# Substitutions in a minibinder for a copper-binding protein

The target is a four-helix bundle copper-binding protein from Verrucomicrobiota, possibly a single domain of it.

Target sequence: MWPPKFSDCIEACNTARRRCERLVTTALAQPDVNVVAATIAIARDCSRIATLTTQLLERGSKYAYPLCDLCAHACEELAKACDKHADIEAFSRCGEACRKCAQECGKLAKMKKPAKR

Starting minibinder: SDSEDMDAVLDEAFDFLEALVNGDSDARDALESALEKLRKLAAENGGDGSDLIAFFIAVVEAVLEFDDDDD

The predicted pose of the binder on its target:
């Protein structure tokens, strides 16, 4: 049985990854892809980062903590980008999942190695 | 052309990071070389670079410190 704190983060990362994939598909179908191109790029990066992060968390790797830090940052950037297109439901849903993912990853990133002290 | 070079180096760096965290210690030197390329390309692009790339570099540097400290 996984520790509760890891389970919440793994679930949040998996949800964010799926929403990133749905976002990319929806964005490519927009009438003017150029308007959402930057969001597509961030979403692809987030999906790859979240995938690696969940693998490291499931193994209990020491590298999970710095990868959580990267994942939280990427998800925060994607959530901000999604807000610019919140009228598109797939973007709004992705932004919500990314904020949850950033919160859970941020908690883990700080628990094992305090930044100062 | 430059953006393709940046994307290719970033993909390479992520591949080596993935290999290193999966236990391939031989990937360390390749990752460090890819990071140097990323730093140079980011500096040459003059502020139009992604904030995520700068953060990626900082996180990979932290990963390299973990690997060094354990052994």
């Amino acid at each position: 049985m996984w520790p509760p704190k890891f389970s919440d983060c793994i679930e949040a990362c998996n949800t964010a990854r799926r929403r990133c994939e749905r976002l990319v598909t929806t964005a490519l179908a927009q009438p003017d892809v150029n308007v959402v191109a930057a969001t597509i790029a961030i979403a692809r990066d987030c999906s790859r980062i979240a995938t690696l992060t969940t693998q490291l968390l499931e193994r209990g790797s020491k590298y999970a903590y710095p990868l959580c830090d990267l994942c939280a940052h990427a998800c925060e950037e994607l959530a901000k980008a999604c807000d610019k297109h919140a009228d598109i439901e797939a973007f709004s849903r992705c932004g919500e999942a990314c904020r949850k993912c950033a919160q859970e990853c941020g908690k883990l990133a700080k628990m094992k190695k305090p930044a100062k002290r | 052309s430059d953006s393709e070079d940046m994307d290719a180096v970033l993909d390479e760096a992520f591949d080596f990071l993935e290999a290193l965290v999966n236990g391939d210690s031989d990937a360390r030197d390749a990752l460090e070389s890819a990071l140097e390329k990323l730093r140079k390309l980011a500096a040459e692009n003059g502020g139009d670079g992604s904030d995520l790339i700068a953060f990626f570099i900082a996180v990979v540097e932290a990963v390299l410190e973990f690997d060094d400290d354990d052994d």

All structures and outcomes here are computed predictions, not measurements.

## Binder Phe14 and the third helix

Q: Step 1 makes F14Y+D51L+L52Y in the binder. Phe14, in its first helix, packs against target Arg48, Ile49 and Leu52. In its third helix, Asp51 lies near the like-charged target Glu77, and Leu52 touches target Asp45 and Ala74. How does this compare with the parent, the best design so far?

A: Predicted affinity is lower, so the parent stays. Tyr14 trades target Leu52 for Asp45, Leu51 finds no stable contact, and Tyr52 keeps only Ala74. Lost packing may outweigh any relief from charge repulsion.

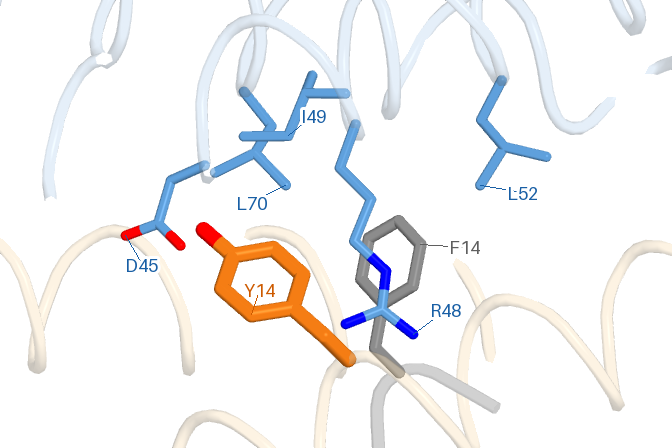
F14Y near target Arg48, Ile49 and Leu52, with the old side chain gray, the new one orange and target residues blue. Throughout, dashed lines are the polar contacts of just the one model drawn; only those that persist from model to model count as bonds in the text.

Q: Step 2 is F14Y+V63A+F66I. Phe14 has the contacts above, while third-helix Val63 and Phe66 both rest on target Tyr63 and Pro66. Phe66 also packs against target Lys62, with a backbone hydrogen bond. What happens?

A: The calculation disfavors this set. Tyr14 loses target Leu52, Ala63 only grazes Tyr63, and Ile66 loses Tyr63 and the hydrogen bond. Thinner hydrophobic coverage is a plausible cause, though no single substitution can be blamed.

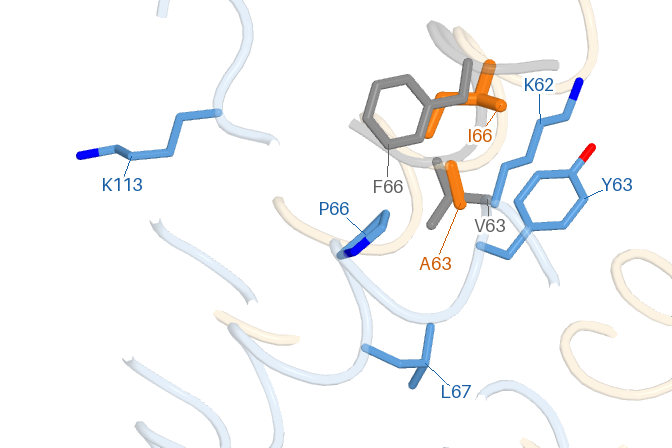
F66I and V63A beside target Lys62, Tyr63 and Pro66.

Q: Step 3 makes F66M alone, replacing the ring that lies on target Lys62, Tyr63 and Pro66. What is the effect?

A: Predicted affinity rises, and this becomes the parent. Met66 keeps all three partners and the backbone hydrogen bond. The contacts do not explain the gain, though flexible methionine may fit this surface more comfortably.

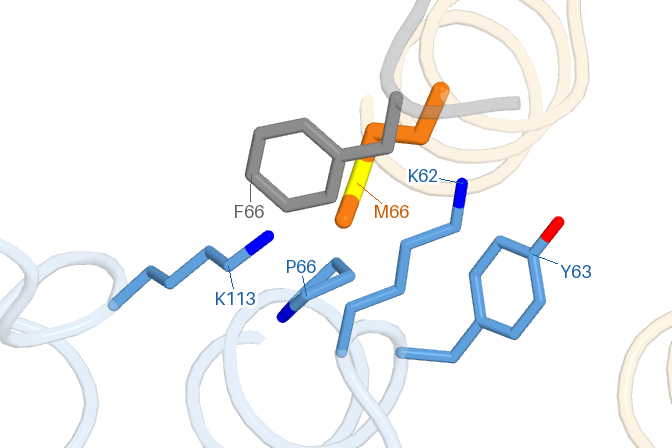
F66M beside target Lys62, Tyr63 and Pro66.

Q: Third-helix Asp67 hydrogen-bonds to target Tyr63. What does step 4, D67V, do?

A: Predicted affinity is about the same, and the parent stays. Val67 packs against Tyr63 instead. Binder Asp70 gains a salt bridge to target Lys62 while Met66 loses its backbone hydrogen bond, so the changes may offset one another.

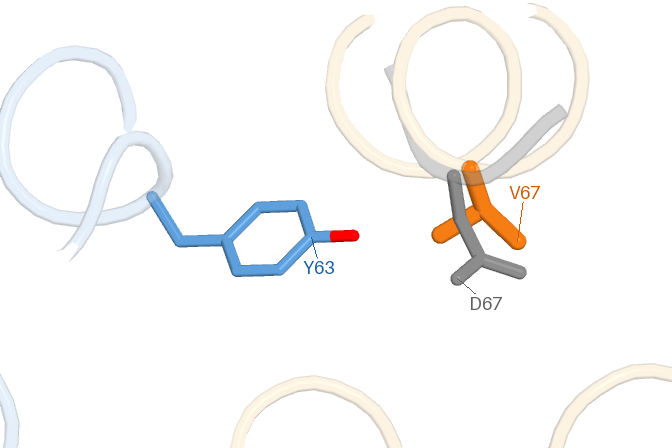
D67V next to target Tyr63.

Q: Step 5 is V21L+L52R+F55Y. First-helix Val21 touches target Leu52, Leu56 and Tyr63. Binder Leu52 touches target Ala74, and third-helix Phe55 covers target Asp69, Leu70 and His73. How does it fare?

A: It scores level with the parent and is set aside. Leu21 keeps the same partners, Arg52 forms salt bridges with target Asp45 and Glu77, and Tyr55 hydrogen-bonds to Asp69. These polar contacts may only repay the cost of shedding water.

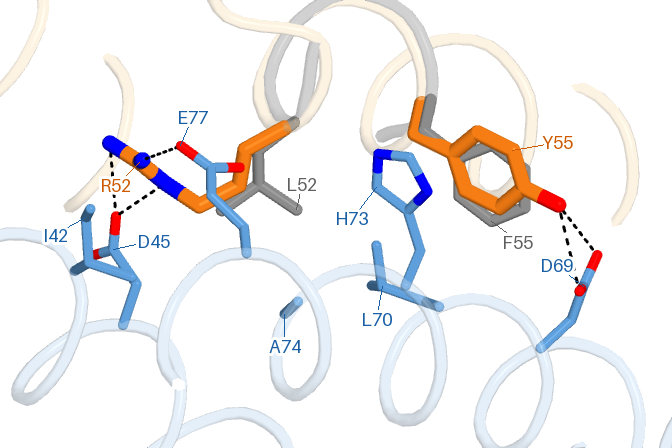
L52R and F55Y with target Asp45, Asp69, His73 and Glu77.

## The first helix and binder positions 55 and 67

Q: Step 6, F14L+D51H, replaces the ring on target Arg48, Ile49 and Leu52 and the acid near target Glu77. What follows?

A: Predicted affinity hardly moves, so the parent remains. Leu14 holds only Ile49, His51 brushes Glu77, and binder Asp70 pairs with target Lys62. Leucine appears tolerable at position 14, at least in this company.

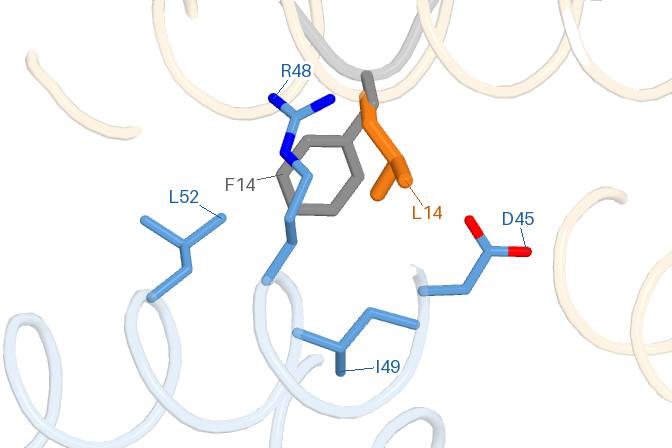
F14L facing target Arg48, Ile49 and Leu52.

Q: Step 7 makes F14V+E18Q+N22H along the first helix. Beside Phe14's patch, Glu18 forms a salt bridge with target Arg48 and touches target Leu52, and Asn22 hydrogen-bonds to target Arg59. What is the result?

A: The design scores far below the parent. No reliable binding arrangement emerges, so the new contacts cannot be read. Shrinking a hydrophobic side chain while altering two polar ones may disturb too much of this helix.

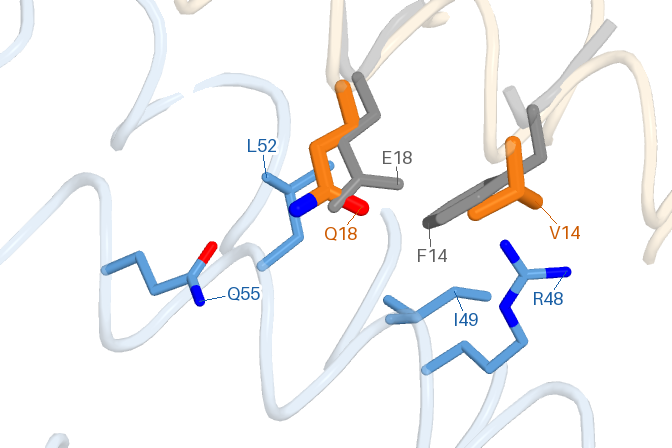
F14V and E18Q near target Arg48, Ile49 and Leu52.

Q: Step 8 is F14D+D15H+F55N. Phe14 and Phe55 cover the patches around target Ile49 and Leu70 respectively, and first-helix Asp15 forms a salt bridge with target Arg48. How does the calculation respond?

A: Predicted affinity falls sharply. Asp14 scarcely reaches Arg48, His15 has no lasting contact, and binder Glu18 loses its salt bridge too. Asn55 still touches Leu70 and His73. The likeliest problem is the first helix losing both hydrophobic packing and charge pairing.

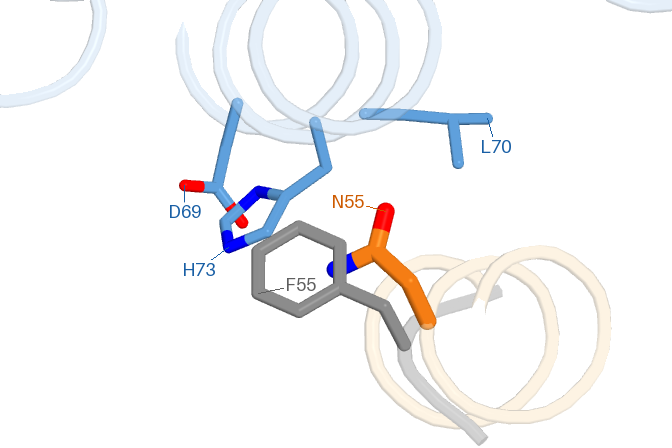
F55N against target Asp69, Leu70 and His73.

Q: Step 9, D67S, shortens the side chain that hydrogen-bonds to target Tyr63. What does that do?

A: Predicted affinity is essentially unchanged, and the parent stays. Ser67 only skims Tyr63, suggesting that the hydrogen bond contributes little.

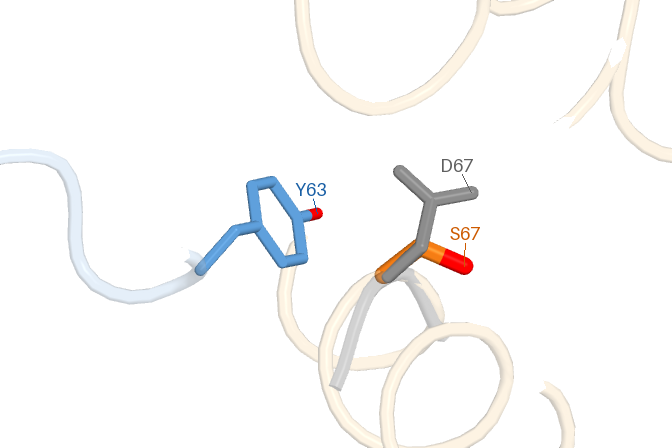
D67S next to target Tyr63.

Q: Step 10 is F14Y+F55Y+D67Y, at residues that meet the target's Ile49 patch, Leu70 patch and Tyr63 respectively. What do these tyrosines do?

A: The calculation has no clear preference, so the parent is kept. Tyr14 swaps target Leu52 for Asp45, Tyr55 touches only His73, and Tyr67 makes marginal contact. Binder Asp70 pairs with target Lys62, perhaps compensating. Tyr14 evidently does not always bring a net loss.

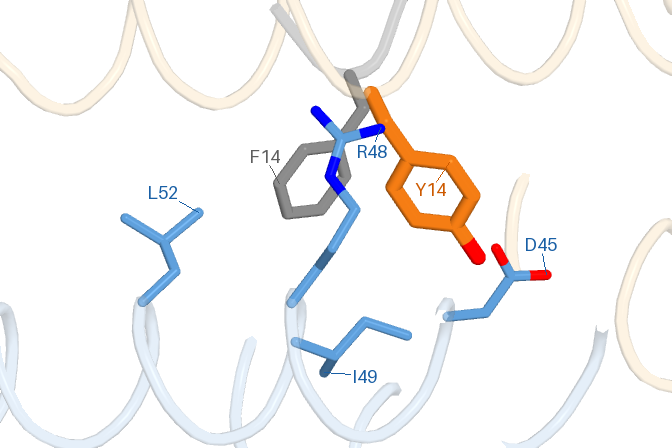
F14Y with target Asp45, Arg48, Ile49 and Leu52.

Q: Step 11 makes D11S+E18A. First-helix Asp11 sits near the like-charged target Asp45, while Glu18 pairs with target Arg48 and touches target Leu52. What comes of replacing both acids?

A: The design is predicted to bind about as tightly as the parent, which stays. Ser11 hydrogen-bonds to Arg48, Ala18 still touches Leu52, and binder Asp70 again pairs with target Lys62. Glu18's salt bridge seems replaceable, perhaps because Asp15 remains.

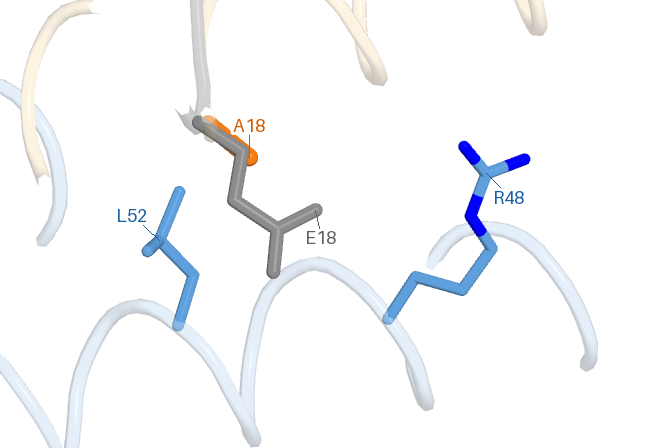
E18A beside target Arg48 and Leu52.

## The target surface from Lys62 to Glu77

Q: Step 12 is A13T+F55A. First-helix Ala13 has no regular target contact, while Phe55 spans target Asp69, Leu70 and His73. What happens?

A: Predicted affinity is higher, and both substitutions are carried forward. Thr13 stays off the target, and Ala55 touches only His73. The contacts offer no clear explanation. Small, helix-favoring alanine might let the helix settle better, but its effect cannot be separated from that of Thr13.

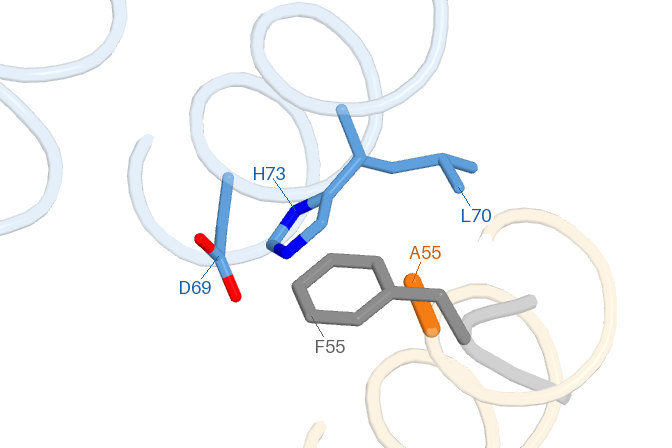
F55A facing target Asp69, Leu70 and His73.

Q: Step 13 makes V21L+M66E. Val21 packs against target Leu52, Leu56 and Tyr63, and Met66 against target Lys62, Tyr63 and Pro66. They have backbone hydrogen bonds to target Arg59 and Lys62 respectively. How does the pair fare?

A: It is predicted to bind more weakly. Leu21 loses both target leucines. Glu66 gains a salt bridge to Lys62 but loses its backbone hydrogen bond and Pro66, which binder Val63 also leaves. Since Leu21 was tolerated in step 5, suspicion leans toward the charge at position 66.

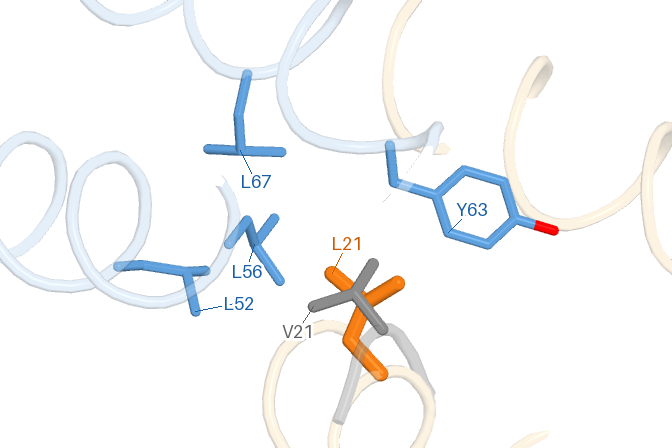
V21L among target Leu52, Leu56 and Tyr63.

Q: Third-helix Val59 sits against target Pro66 and Leu70. What does step 14, V59F, do?

A: Predicted affinity falls. Phe59 adds target Leu67, and binder Asp11 pairs with target Arg48. However, binder Val63 loses Pro66, and Met66 loses its backbone hydrogen bond. The ring probably props the neighboring turns of the helix away from the target.

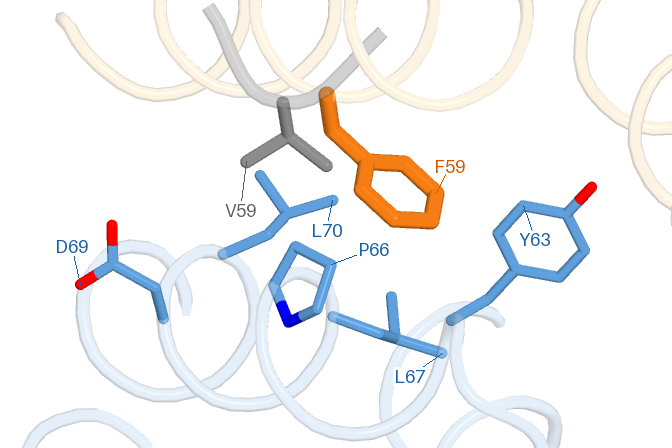
V59F against target Pro66, Leu67 and Leu70.

Q: Step 15 is F14Y+L52Y+V63L. Phe14 covers its usual patch, and Val63 touches target Tyr63 and Pro66. Binder Leu52 now meets target His73, Ala74 and Glu77, with a backbone hydrogen bond to Glu77. What is the outcome?

A: It scores below the parent. Tyr14 keeps its packing and hydrogen-bonds to the backbone of target Arg48. Tyr52 gains Ile49 and Leu70 but gives up His73 and the hydrogen bond, while Leu63 loses Pro66. The bulkier residues may unseat the third helix.

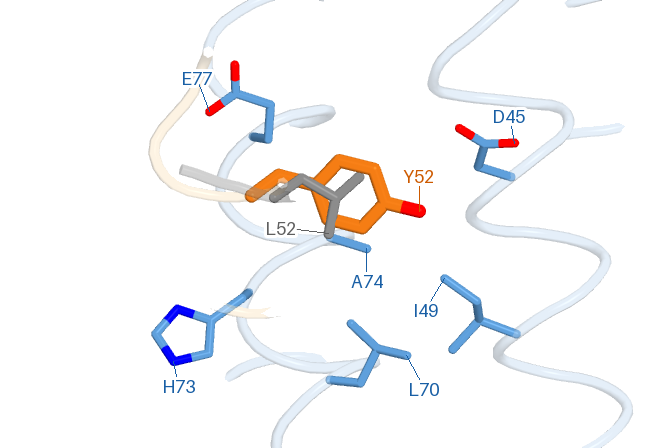
L52Y among target Ile49, Leu70, His73, Ala74 and Glu77.

Q: In this parent, Asp67 only grazes target Tyr63. What about step 16, D67Q?

A: Predicted affinity holds steady, and the parent is unchanged. Gln67 makes equally faint contact, consistent with a permissive position at the edge of the interface.

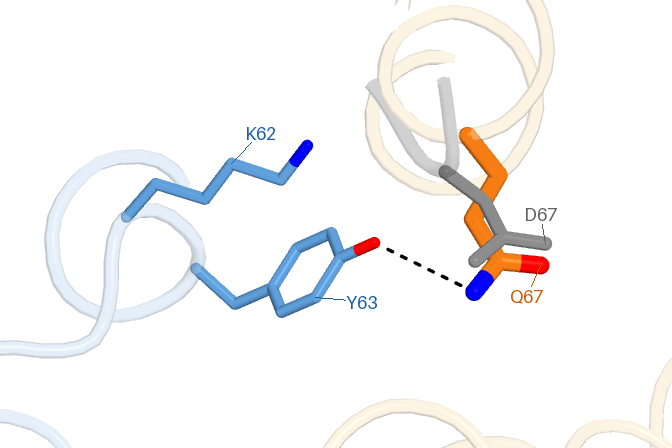
D67Q near target Lys62 and Tyr63.

Q: Step 17 makes D15Q+V63W+D68W. Asp15 pairs with target Arg48, Val63 rests on target Tyr63 and Pro66, and third-helix Asp68 has no stable target contact. What results?

A: The calculation strongly disfavors this design and cannot place it on the target with confidence. Tryptophan may be too large for position 63, though the other substitutions could contribute.

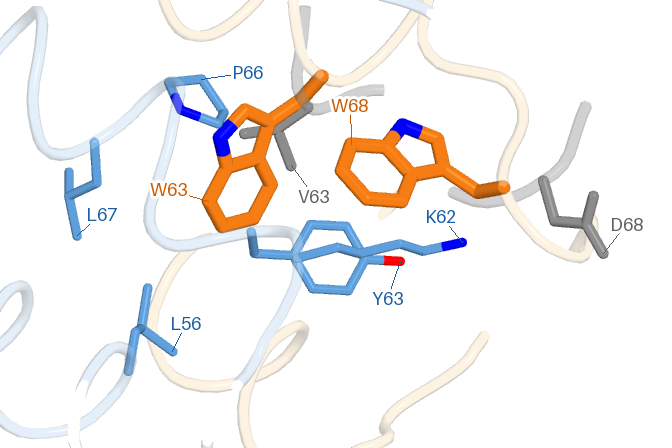
V63W and D68W near target Lys62, Tyr63 and Pro66.

## Around target Arg48 and Arg59

Q: Step 18 is D11N+N22L+D71N. Asp11 just brushes target Arg48, Asn22 hydrogen-bonds to target Arg59, and Asp71, at the binder's tail, makes no lasting contact. What is the effect?

A: The design is predicted to bind more tightly and becomes the parent. Leu22 packs against target Leu52 and has a backbone hydrogen bond to Arg59, while Asn11 and Asn71 add no contacts. Extended hydrophobic coverage is a plausible reason, though removing two negative charges may also matter.

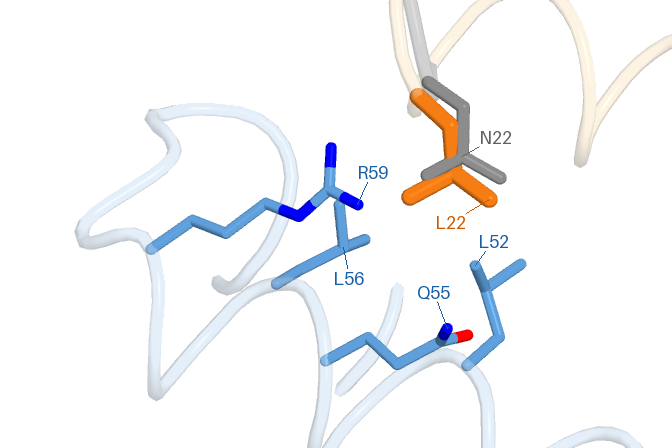
N22L beside target Leu52, Leu56 and Arg59.

Q: Step 19, D15N, neutralizes the acid that forms a salt bridge with target Arg48. What follows?

A: Predicted affinity is about the same, and the parent stays. Asn15 hydrogen-bonds to Arg48, so a neutral polar partner seems sufficient here.

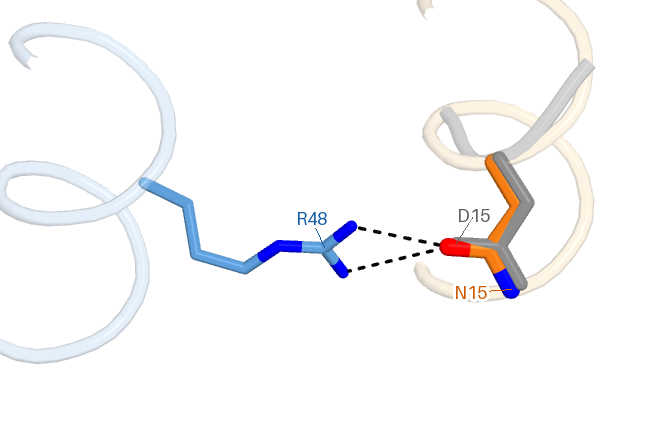
D15N next to target Arg48.

## The whole interface

The best design is the one from step 18, carrying D11N+A13T+N22L+F55A+F66M+D71N. Its modelled interface is confident, and its predicted affinity is far higher than that of the starting binder.

Final sequence: SDSEDMDAVLNETFDFLEALVLGDSDARDALESALEKLRKLAAENGGDGSDLIAAFIAVVEAVLEMDDDDN

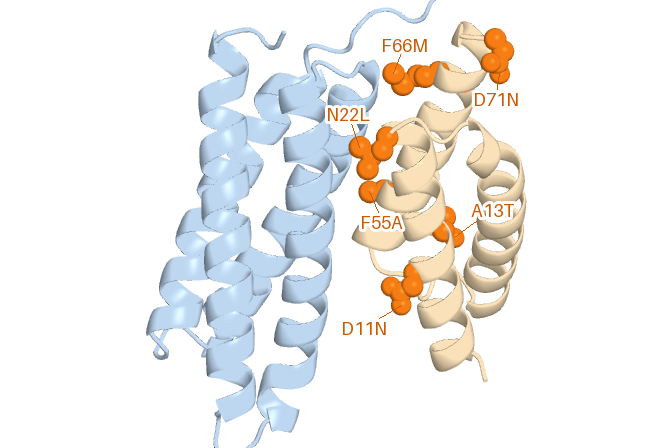
The final complex, with the target pale blue, the binder pale orange and side chains that differ from the start as orange spheres.

On the binder's first helix, the predictions favor a hydrophobic surface of Phe14, Val21 and Leu22 over target Ile49, Leu52, Leu56 and Tyr63. Leucine is tolerated at position 14 in one combination, whereas the sets containing valine or aspartate there are strongly disfavored. Target Arg48 is served by either aspartate or asparagine at position 15.

On the third helix, the predictions favor modest nonpolar side chains: Leu52 and Ala55 near target His73, Val59 and Val63 on target Pro66, and flexible Met66 across target Lys62, Tyr63 and Pro66. Binder Phe56 covers target Leu70 and Asp70 pairs with target Lys62, though neither was varied. Position 67 accepts varied chemistry.

The predictions argue against an aromatic ring at position 59 and, less directly, against tyrosine at 52, resizing Val63, or trading packing for a charge at 66. Added salt bridges bring no net predicted gain in these steps, while designs that lose the contact between binder position 63 and target Pro66 are consistently disfavored.